# A helical minibinder against an archaeal DUF4298 protein

The starting design was an 86-residue minibinder with four helices, and it had no reliably predicted position on its target, a DUF4298 domain-containing protein from Archaea.

Target sequence, possibly one domain of the protein: MEVAISDDALPVVKESLEKEILLLRAKIRLAEKEIAVFEDRYNMPSSRFCIEFENGDLGDSQDFFEWWGLLKGLETLKTQLDQAQSVISKW

Starting binder: SKLSPNMSIEEAAIEFFAAILEIGINSPPEEYEEHVEEVIEEFSPYFKNRRAMRRIARLYVGVSKELAKAQAEELRELLKKVRAKQ

The two are predicted to dock like this:
């Protein structure tokens, strides 16, 4: 559902959303870089790691907390990015 | 504290993320850093790397309220699954 925005406010709202998209992309790139370090360290793709961690199959590790946390944060950031891009595409 | 004294690392990770999401749902942004530090302190028995906890929390705390509520429900279901395997 679209919200009515005055003609005077539209350029400001659009610019603000574009800046948010840039920030989200930067955060995603950083998270992906750090996730890749873990994938290389453990020779394991994140898709398999996430399944095994969430099933409790991996035991205790501070690395696994960090890796899983980056993946969950990345999921959330990508969803927020997709939502913001969808709004922009309709302008 | 609402934390079980004998949680697995997986349970603690899920509870940590749920706690971070609740900050974003329930608090204005100017209070995020104070509440993030409180959560980090609460979970310090489970996770020794405070820098990692803070980095993950900052990544997560600022998501929209609608997305945070949806994610919290998914985490609740995941927690049930993890506890059933204990």
């Amino acid at each position: 559902m679209e919200v009515a925005i005055s003609d005077d406010a539209l350029p400001v709202v659009k610019e603000s959303l574009e800046k948010e998209i840039l920030l989200l992309r930067a955060k995603i790139r950083l998270a992906e870089k750090e996730i890749a370090v873990f994938e290389d360290r453990y020779n394991m793709p994140s898709s398999r790691f996430c399944i095994e961690f969430e099933n409790g199959d991996l035991g205790d590790s501070q690395d696994f907390f960090e890796w899983w946390g980056l993946l969950k944060g990345l999921e959330t950031l990508k969803t927020q990015l997709d939502q913001a891009q969808s709004v922009i595409s309709k302008w | 504290s609402k934390l079980s004294p004998n949680m697995s690392i997986e349970e603690a990770a899920i509870e940590f993320f749920a706690a971070i999401l609740e900050i974003g749902i329930n608090s204005p942004p100017e209070e995020y850093e104070e509440h993030v530090e409180e959560v980090i302190e609460e979970f310090s028995p489970y996770f020794k790397n405070r820098r990692a906890m803070r980095r993950i929390a900052r990544l997560y705390v600022g998501v929209s309220k609608e997305l945070a509520k949806a994610q919290a429900e998914e985490l609740r279901e995941l927690l049930k699954k993890v506890r059933a395997k204990q």

Nothing was measured: the structures were computed, and every statement about binding was inferred from them. Each mutant was built on and compared with the baseline, the best design up to that point.

## Across the binder's helices

L59I/V63N was predicted to destabilize the complex. It put a beta-branched side chain in helix 3 and a polar amide in the following loop. Neither design settled convincingly on the target, so contacts could not explain the difference.

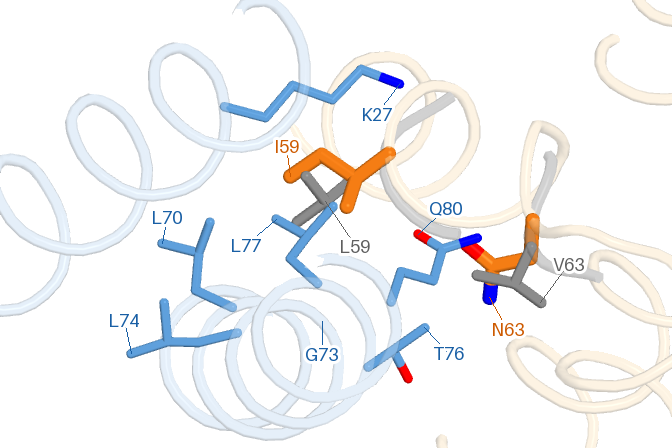
L59I/V63N, with old side chains in gray, new ones in orange and target residues, including Lys27, Leu77 and Gln80, in blue. Only one of the repeated predictions is pictured each time, with dashes for its possible hydrogen bonds; the text goes by what most predictions agree on, which may be fewer bonds.

I14L, in helix 1, also gave a less stable complex in the prediction. Only the branching of the side chain changed, and with the binder's placement still uncertain, the cause was unclear.

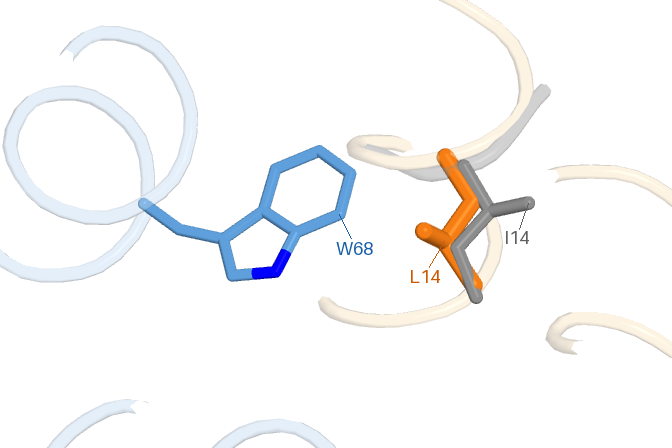
I14L with target Trp68.

With K85Y, predicted stability again fell. An aromatic ring replaced a positive charge at the end of helix 4, but there was no dependable interface in which to interpret it.

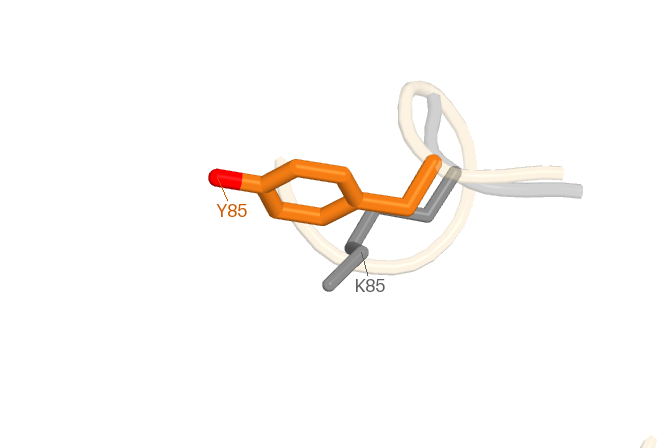
K85Y, with the old binder laid onto the new pose and no target residue near enough to draw.

A13W/R55Y was computed to destabilize the complex. Adding large rings to helices 1 and 3 left the binding mode unresolved, and the starting design remained the baseline.

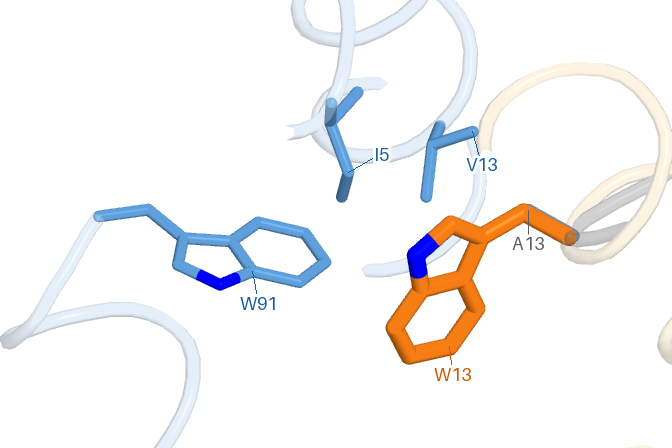
A13W with target Ile5, Val13 and Trp91, the old binder laid onto the new pose.

F47L, in helix 2, was predicted to stabilize the complex greatly. The binder now took up a well-defined position, with its Leu47 against target Phe65. Leucine may have fitted beside that ring where the bulkier phenylalanine could not, although there were no trustworthy earlier contacts to compare. This mutant became the baseline.

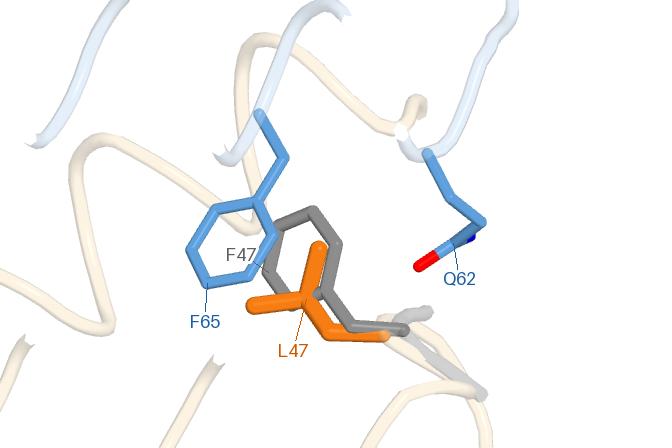
F47L with target Gln62 and Phe65.

K48N/I56R strongly destabilized the modelled complex. Binder loop residue 48 still met target Gln62, including through a main-chain hydrogen bond. In helix 3, Ile56 had rested on target Phe65 and Glu66; arginine left Phe65, bonded to the Glu66 backbone and reached target Gly69 and Leu70. The bond from the binder's Ser64 backbone to target Gln80 also disappeared. Lost nonpolar packing on Phe65 was a plausible cost, though neither substitution was tried alone.

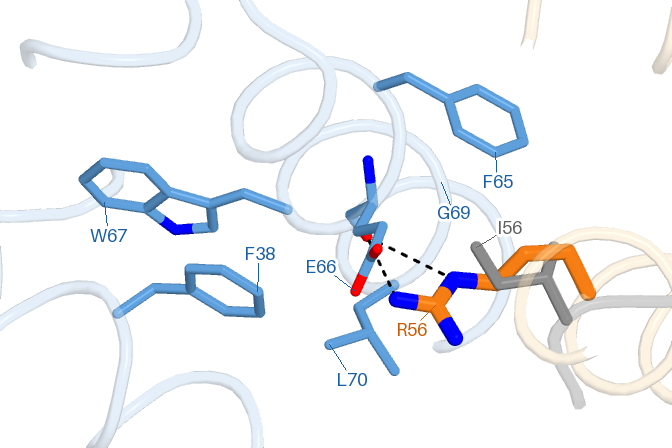
I56R with target Phe65, Glu66, Gly69 and Leu70.

I9L/Y46Q was computed to stabilize the complex. In helix 1, residue 9 kept target Asp60 and exchanged Ser61 for Phe53, a more natural partner for a hydrocarbon side chain. In helix 2, residue 46 lost its backbone bond to target Gln62 and only grazed it. Binder Ala13 gained target Phe53, binder Ala52 gained target Phe65, and binder Lys85 bonded to target Asn55, while binder Glu10 and Lys48 left target Glu54 and Gln62, respectively. Better coverage of the aromatic rings probably outweighed the losses. Both substitutions were carried forward.

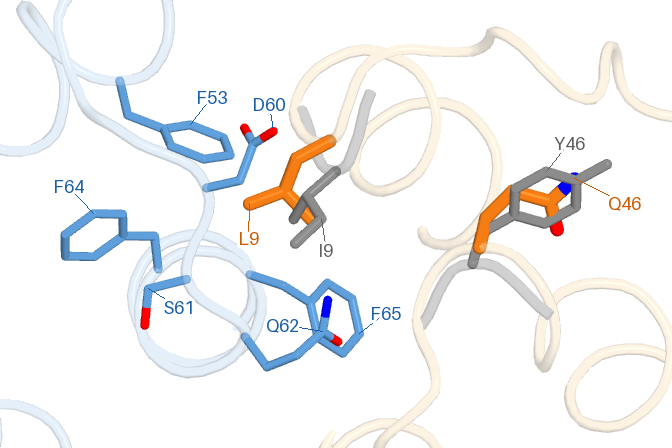
I9L/Y46Q with target Phe53, Asp60, Ser61 and Gln62.

L9Y/L59S brought a large drop in predicted stability. Binder Tyr9 added contacts with target Ser61 and Phe65, including a bond to the Ser61 backbone. Binder Leu59 had held target Lys27 through packing and a main-chain bond, whereas serine found no lasting partner. The binder shifted, and its Tyr60 left target Leu70. Either crowding at position 9 or lost packing at 59 could have been responsible.

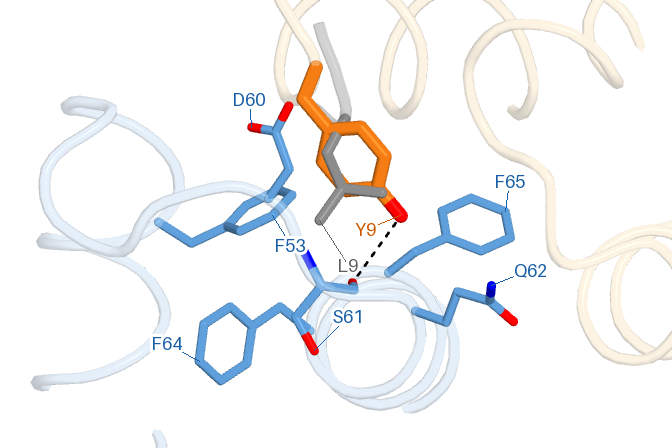
L9Y with target Phe53, Asp60, Ser61 and Phe65.

## Along the target helix bearing Trp68 and Thr76

Q71M/L78V, both in helix 4, was predicted to destabilize the complex severely. Binder Gln71 had hydrogen-bonded to target Thr76 and the backbone of target Lys72, while binder Leu78 lay against target Glu54. The mutant could no longer be placed reliably. Methionine lacks the amide for those bonds and valine has less reach than leucine, so either change may have mattered.

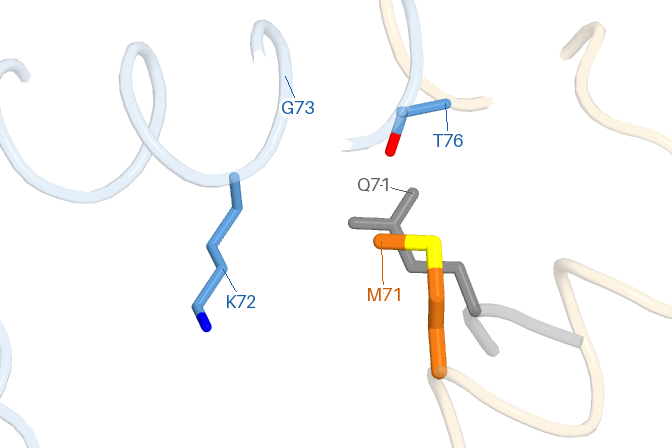
Q71M with target Lys72, Gly73 and Thr76.

A13I/L67Q likewise made the computed complex far less stable, and its geometry became uncertain. Binder Ala13 had nestled among target Phe53, Phe65 and Trp68, where isoleucine may have been too large. Binder Leu67, in helix 4, had spanned target Thr76, Thr79, Gln80 and Gln83, whose carbon atoms may suit leucine better than a polar amide. The two effects could not be separated.

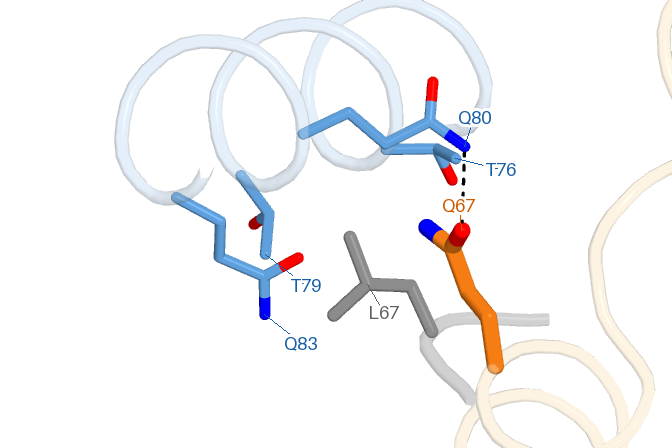
L67Q with target Thr76, Thr79, Gln80 and Gln83.

F17Y added a hydroxyl in helix 1 and was predicted to destabilize the complex. Binder Phe17 had lain over target Lys72 and Gly73. Tyrosine traded Gly73 for target Trp68 and bonded to target Thr76 and the Lys72 backbone, while binder Gln71 lost its own bond to that backbone. The new bonds perhaps failed to repay the cost of burying a polar group and competing with a neighbour.

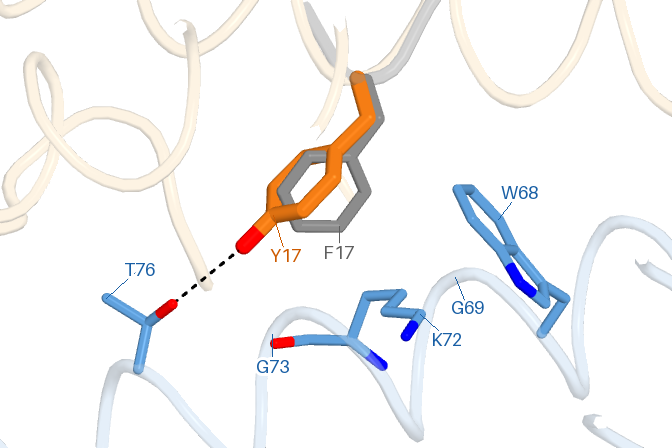
F17Y with target Trp68, Lys72, Gly73 and Thr76.

Y60I removed a ring from helix 3 and was predicted to stabilize the complex. Binder Tyr60 had contacted target Leu70, Gly73 and Leu77 and bonded to the Leu70 backbone; isoleucine merely brushed Gly73. However, binder Leu59, Val63 and Gln71 gained packing against target Leu77, Gln80 and Thr76, respectively. The smaller residue may have let its neighbours settle closer, outweighing losses that also included hydrogen bonds to target Lys27 and Lys72. Y60I joined the baseline.

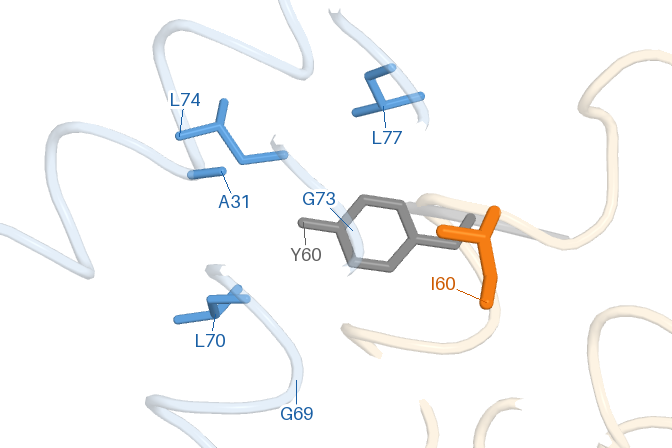
Y60I with target Leu70, Gly73 and Leu77.

L75Q, in helix 4, sharply lowered predicted stability. Leucine had leaned on target Trp68, but glutamine made no consistent contact. The binder moved, separating its Phe17 from target Gly73 and its Val63 from target Thr76, and new contacts elsewhere did not compensate. Nonpolar cover for the Trp68 ring appeared to help hold the binder in place.

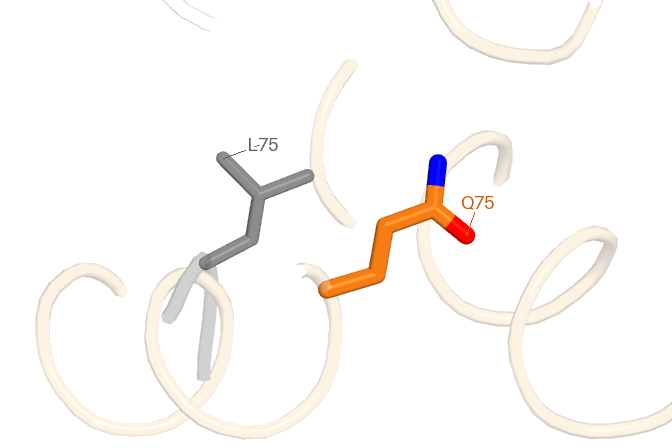
L75Q, with the old binder overlaid on the new pose and no target residue within drawing range.

## Around target Gln62 and the adjoining helical face

N49H, in the loop after helix 2, was computed to destabilize the complex greatly. Asparagine had only skimmed target Gln62, Phe65 and Glu66, whereas histidine pressed against Gln62 and hydrogen-bonded to it. The binder shifted, again losing the contacts of its Phe17 with target Gly73 and its Val63 with target Thr76. A local gain seemed to have disturbed the fit farther away.

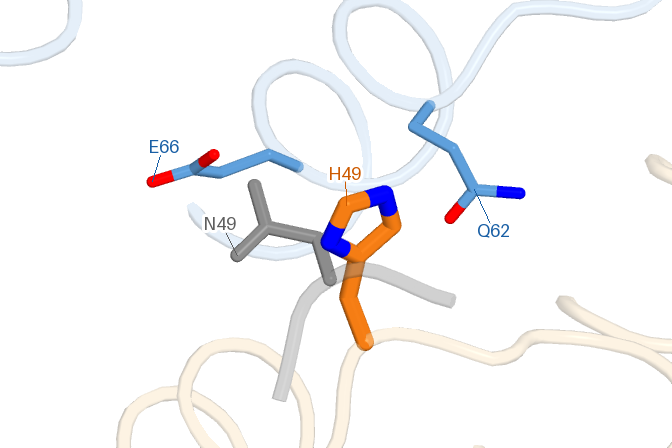
N49H with target Gln62 and Glu66.

With F17K, the modelled complex became much less stable. In this baseline, binder Phe17 covered target Trp68, Lys72 and Gly73. Lysine kept only Lys72, a like charge, and added a bond to target Thr76, while binder Leu75 lost target Trp68. Together with F17Y, this suggested that the site favored a wholly nonpolar ring over added hydrogen bonds.

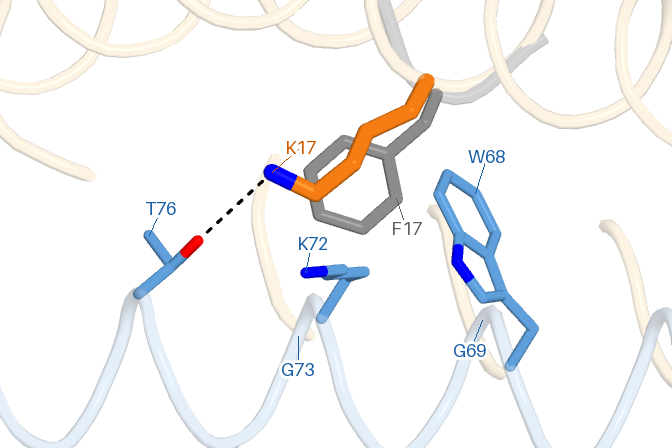
F17K with target Trp68, Lys72, Gly73 and Thr76.

L67Y was predicted to destabilize the complex. Tyrosine retained target Thr76 and Thr79 but lost leucine's contact with target Gln80. The binder's Ser64 backbone bond to Gln80 and its Gln71 packing against Thr76 went too. The ring was probably too bulky for the helices to sit as closely.

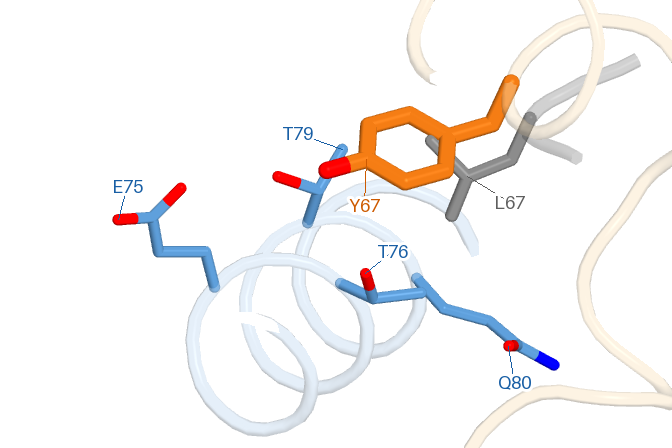
L67Y with target Thr76, Thr79 and Gln80.

L75M left predicted stability essentially unchanged. Methionine lay against target Trp68 as leucine had. Set beside L75Q, this implied that nonpolar character mattered more here than exact shape. The baseline kept Leu75.

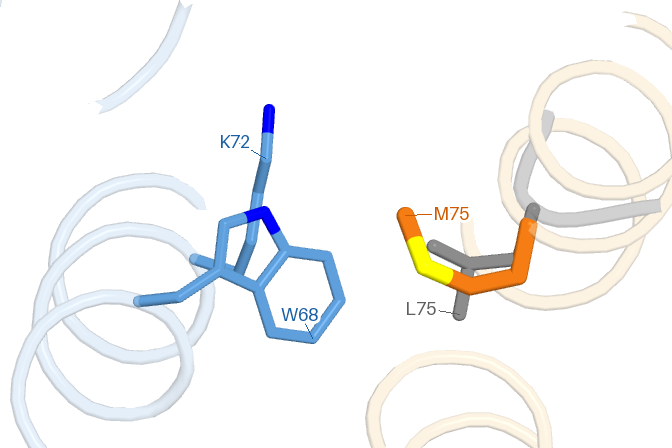
L75M with target Trp68 and Lys72.

I56Y substantially destabilized the computed complex. Binder Ile56 had contacted target Phe65 and Gly69, but tyrosine kept only Gly69, and binder Leu59 came away from target Leu77. Arginine at position 56 had also lost Phe65, suggesting that this space suited a compact aliphatic side chain.

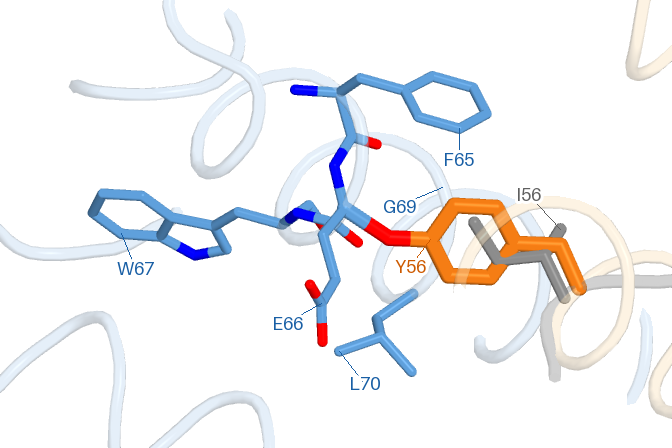
I56Y with target Phe65, Glu66 and Gly69.

E10D/A13K, both in helix 1, was predicted to destabilize the complex by a wide margin. Shortening binder Glu10 eased its close approach to the like-charged target Asp60 but nearly removed its contact with target Phe53. Binder Lys13 formed a salt bridge with Asp60 yet lost alanine's contact with target Trp68. Binder Leu78 and Lys85 also left target Glu54 and Asn55. Better charge pairing apparently could not offset poorer packing, though neither substitution was isolated.

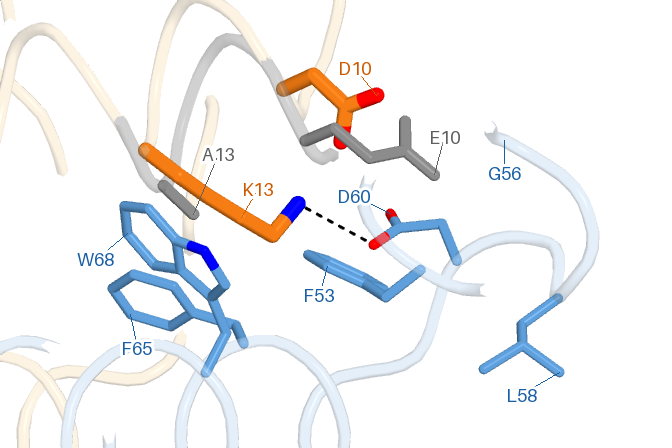
E10D/A13K with target Phe53, Asp60, Phe65 and Trp68.

## The whole interface

The best design carried I9L/Y46Q/F47L/Y60I. It had a confidently modelled interface and was predicted to form a far more stable complex than the starting design.

Final binder: SKLSPNMSLEEAAIEFFAAILEIGINSPPEEYEEHVEEVIEEFSPQLKNRRAMRRIARLIVGVSKELAKAQAEELRELLKKVRAKQ

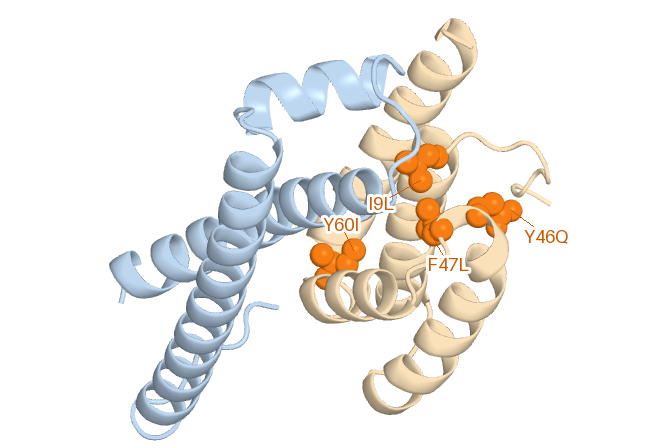
The final complex, with the target in pale blue, the binder in pale orange and side chains that differ from the start as orange spheres.

The predictions favored a closely fitted nonpolar surface over the target's Phe53, Phe65 and Trp68. On the binder, that meant leucine at 47, compact isoleucine at 56, phenylalanine at 17, and leucine or methionine at 75. Leucine at 9 and a small alanine at 13 were also favored, though only paired substitutions tested them. Toward target Thr76, Leu77 and Gln80, the preferred binder had leucines at 59 and 67, with isoleucine rather than tyrosine at 60.

Polar contacts bordered this surface in the final model. Binder Arg55 formed salt bridges with target Glu34 and Glu66, binder Gln71 and Lys85 bonded to target Thr76 and Asn55, and the backbones of binder Leu47 and Ser64 bonded to target Gln62 and Gln80. Their individual contributions were not established.

The predictions argued against aromatic rings at binder positions 47, 56, 60 and 67, polar groups at 17 and 75, and histidine at 49. Extra hydrogen bonds or salt bridges were generally unrewarded when they came at the expense of packing across the interface.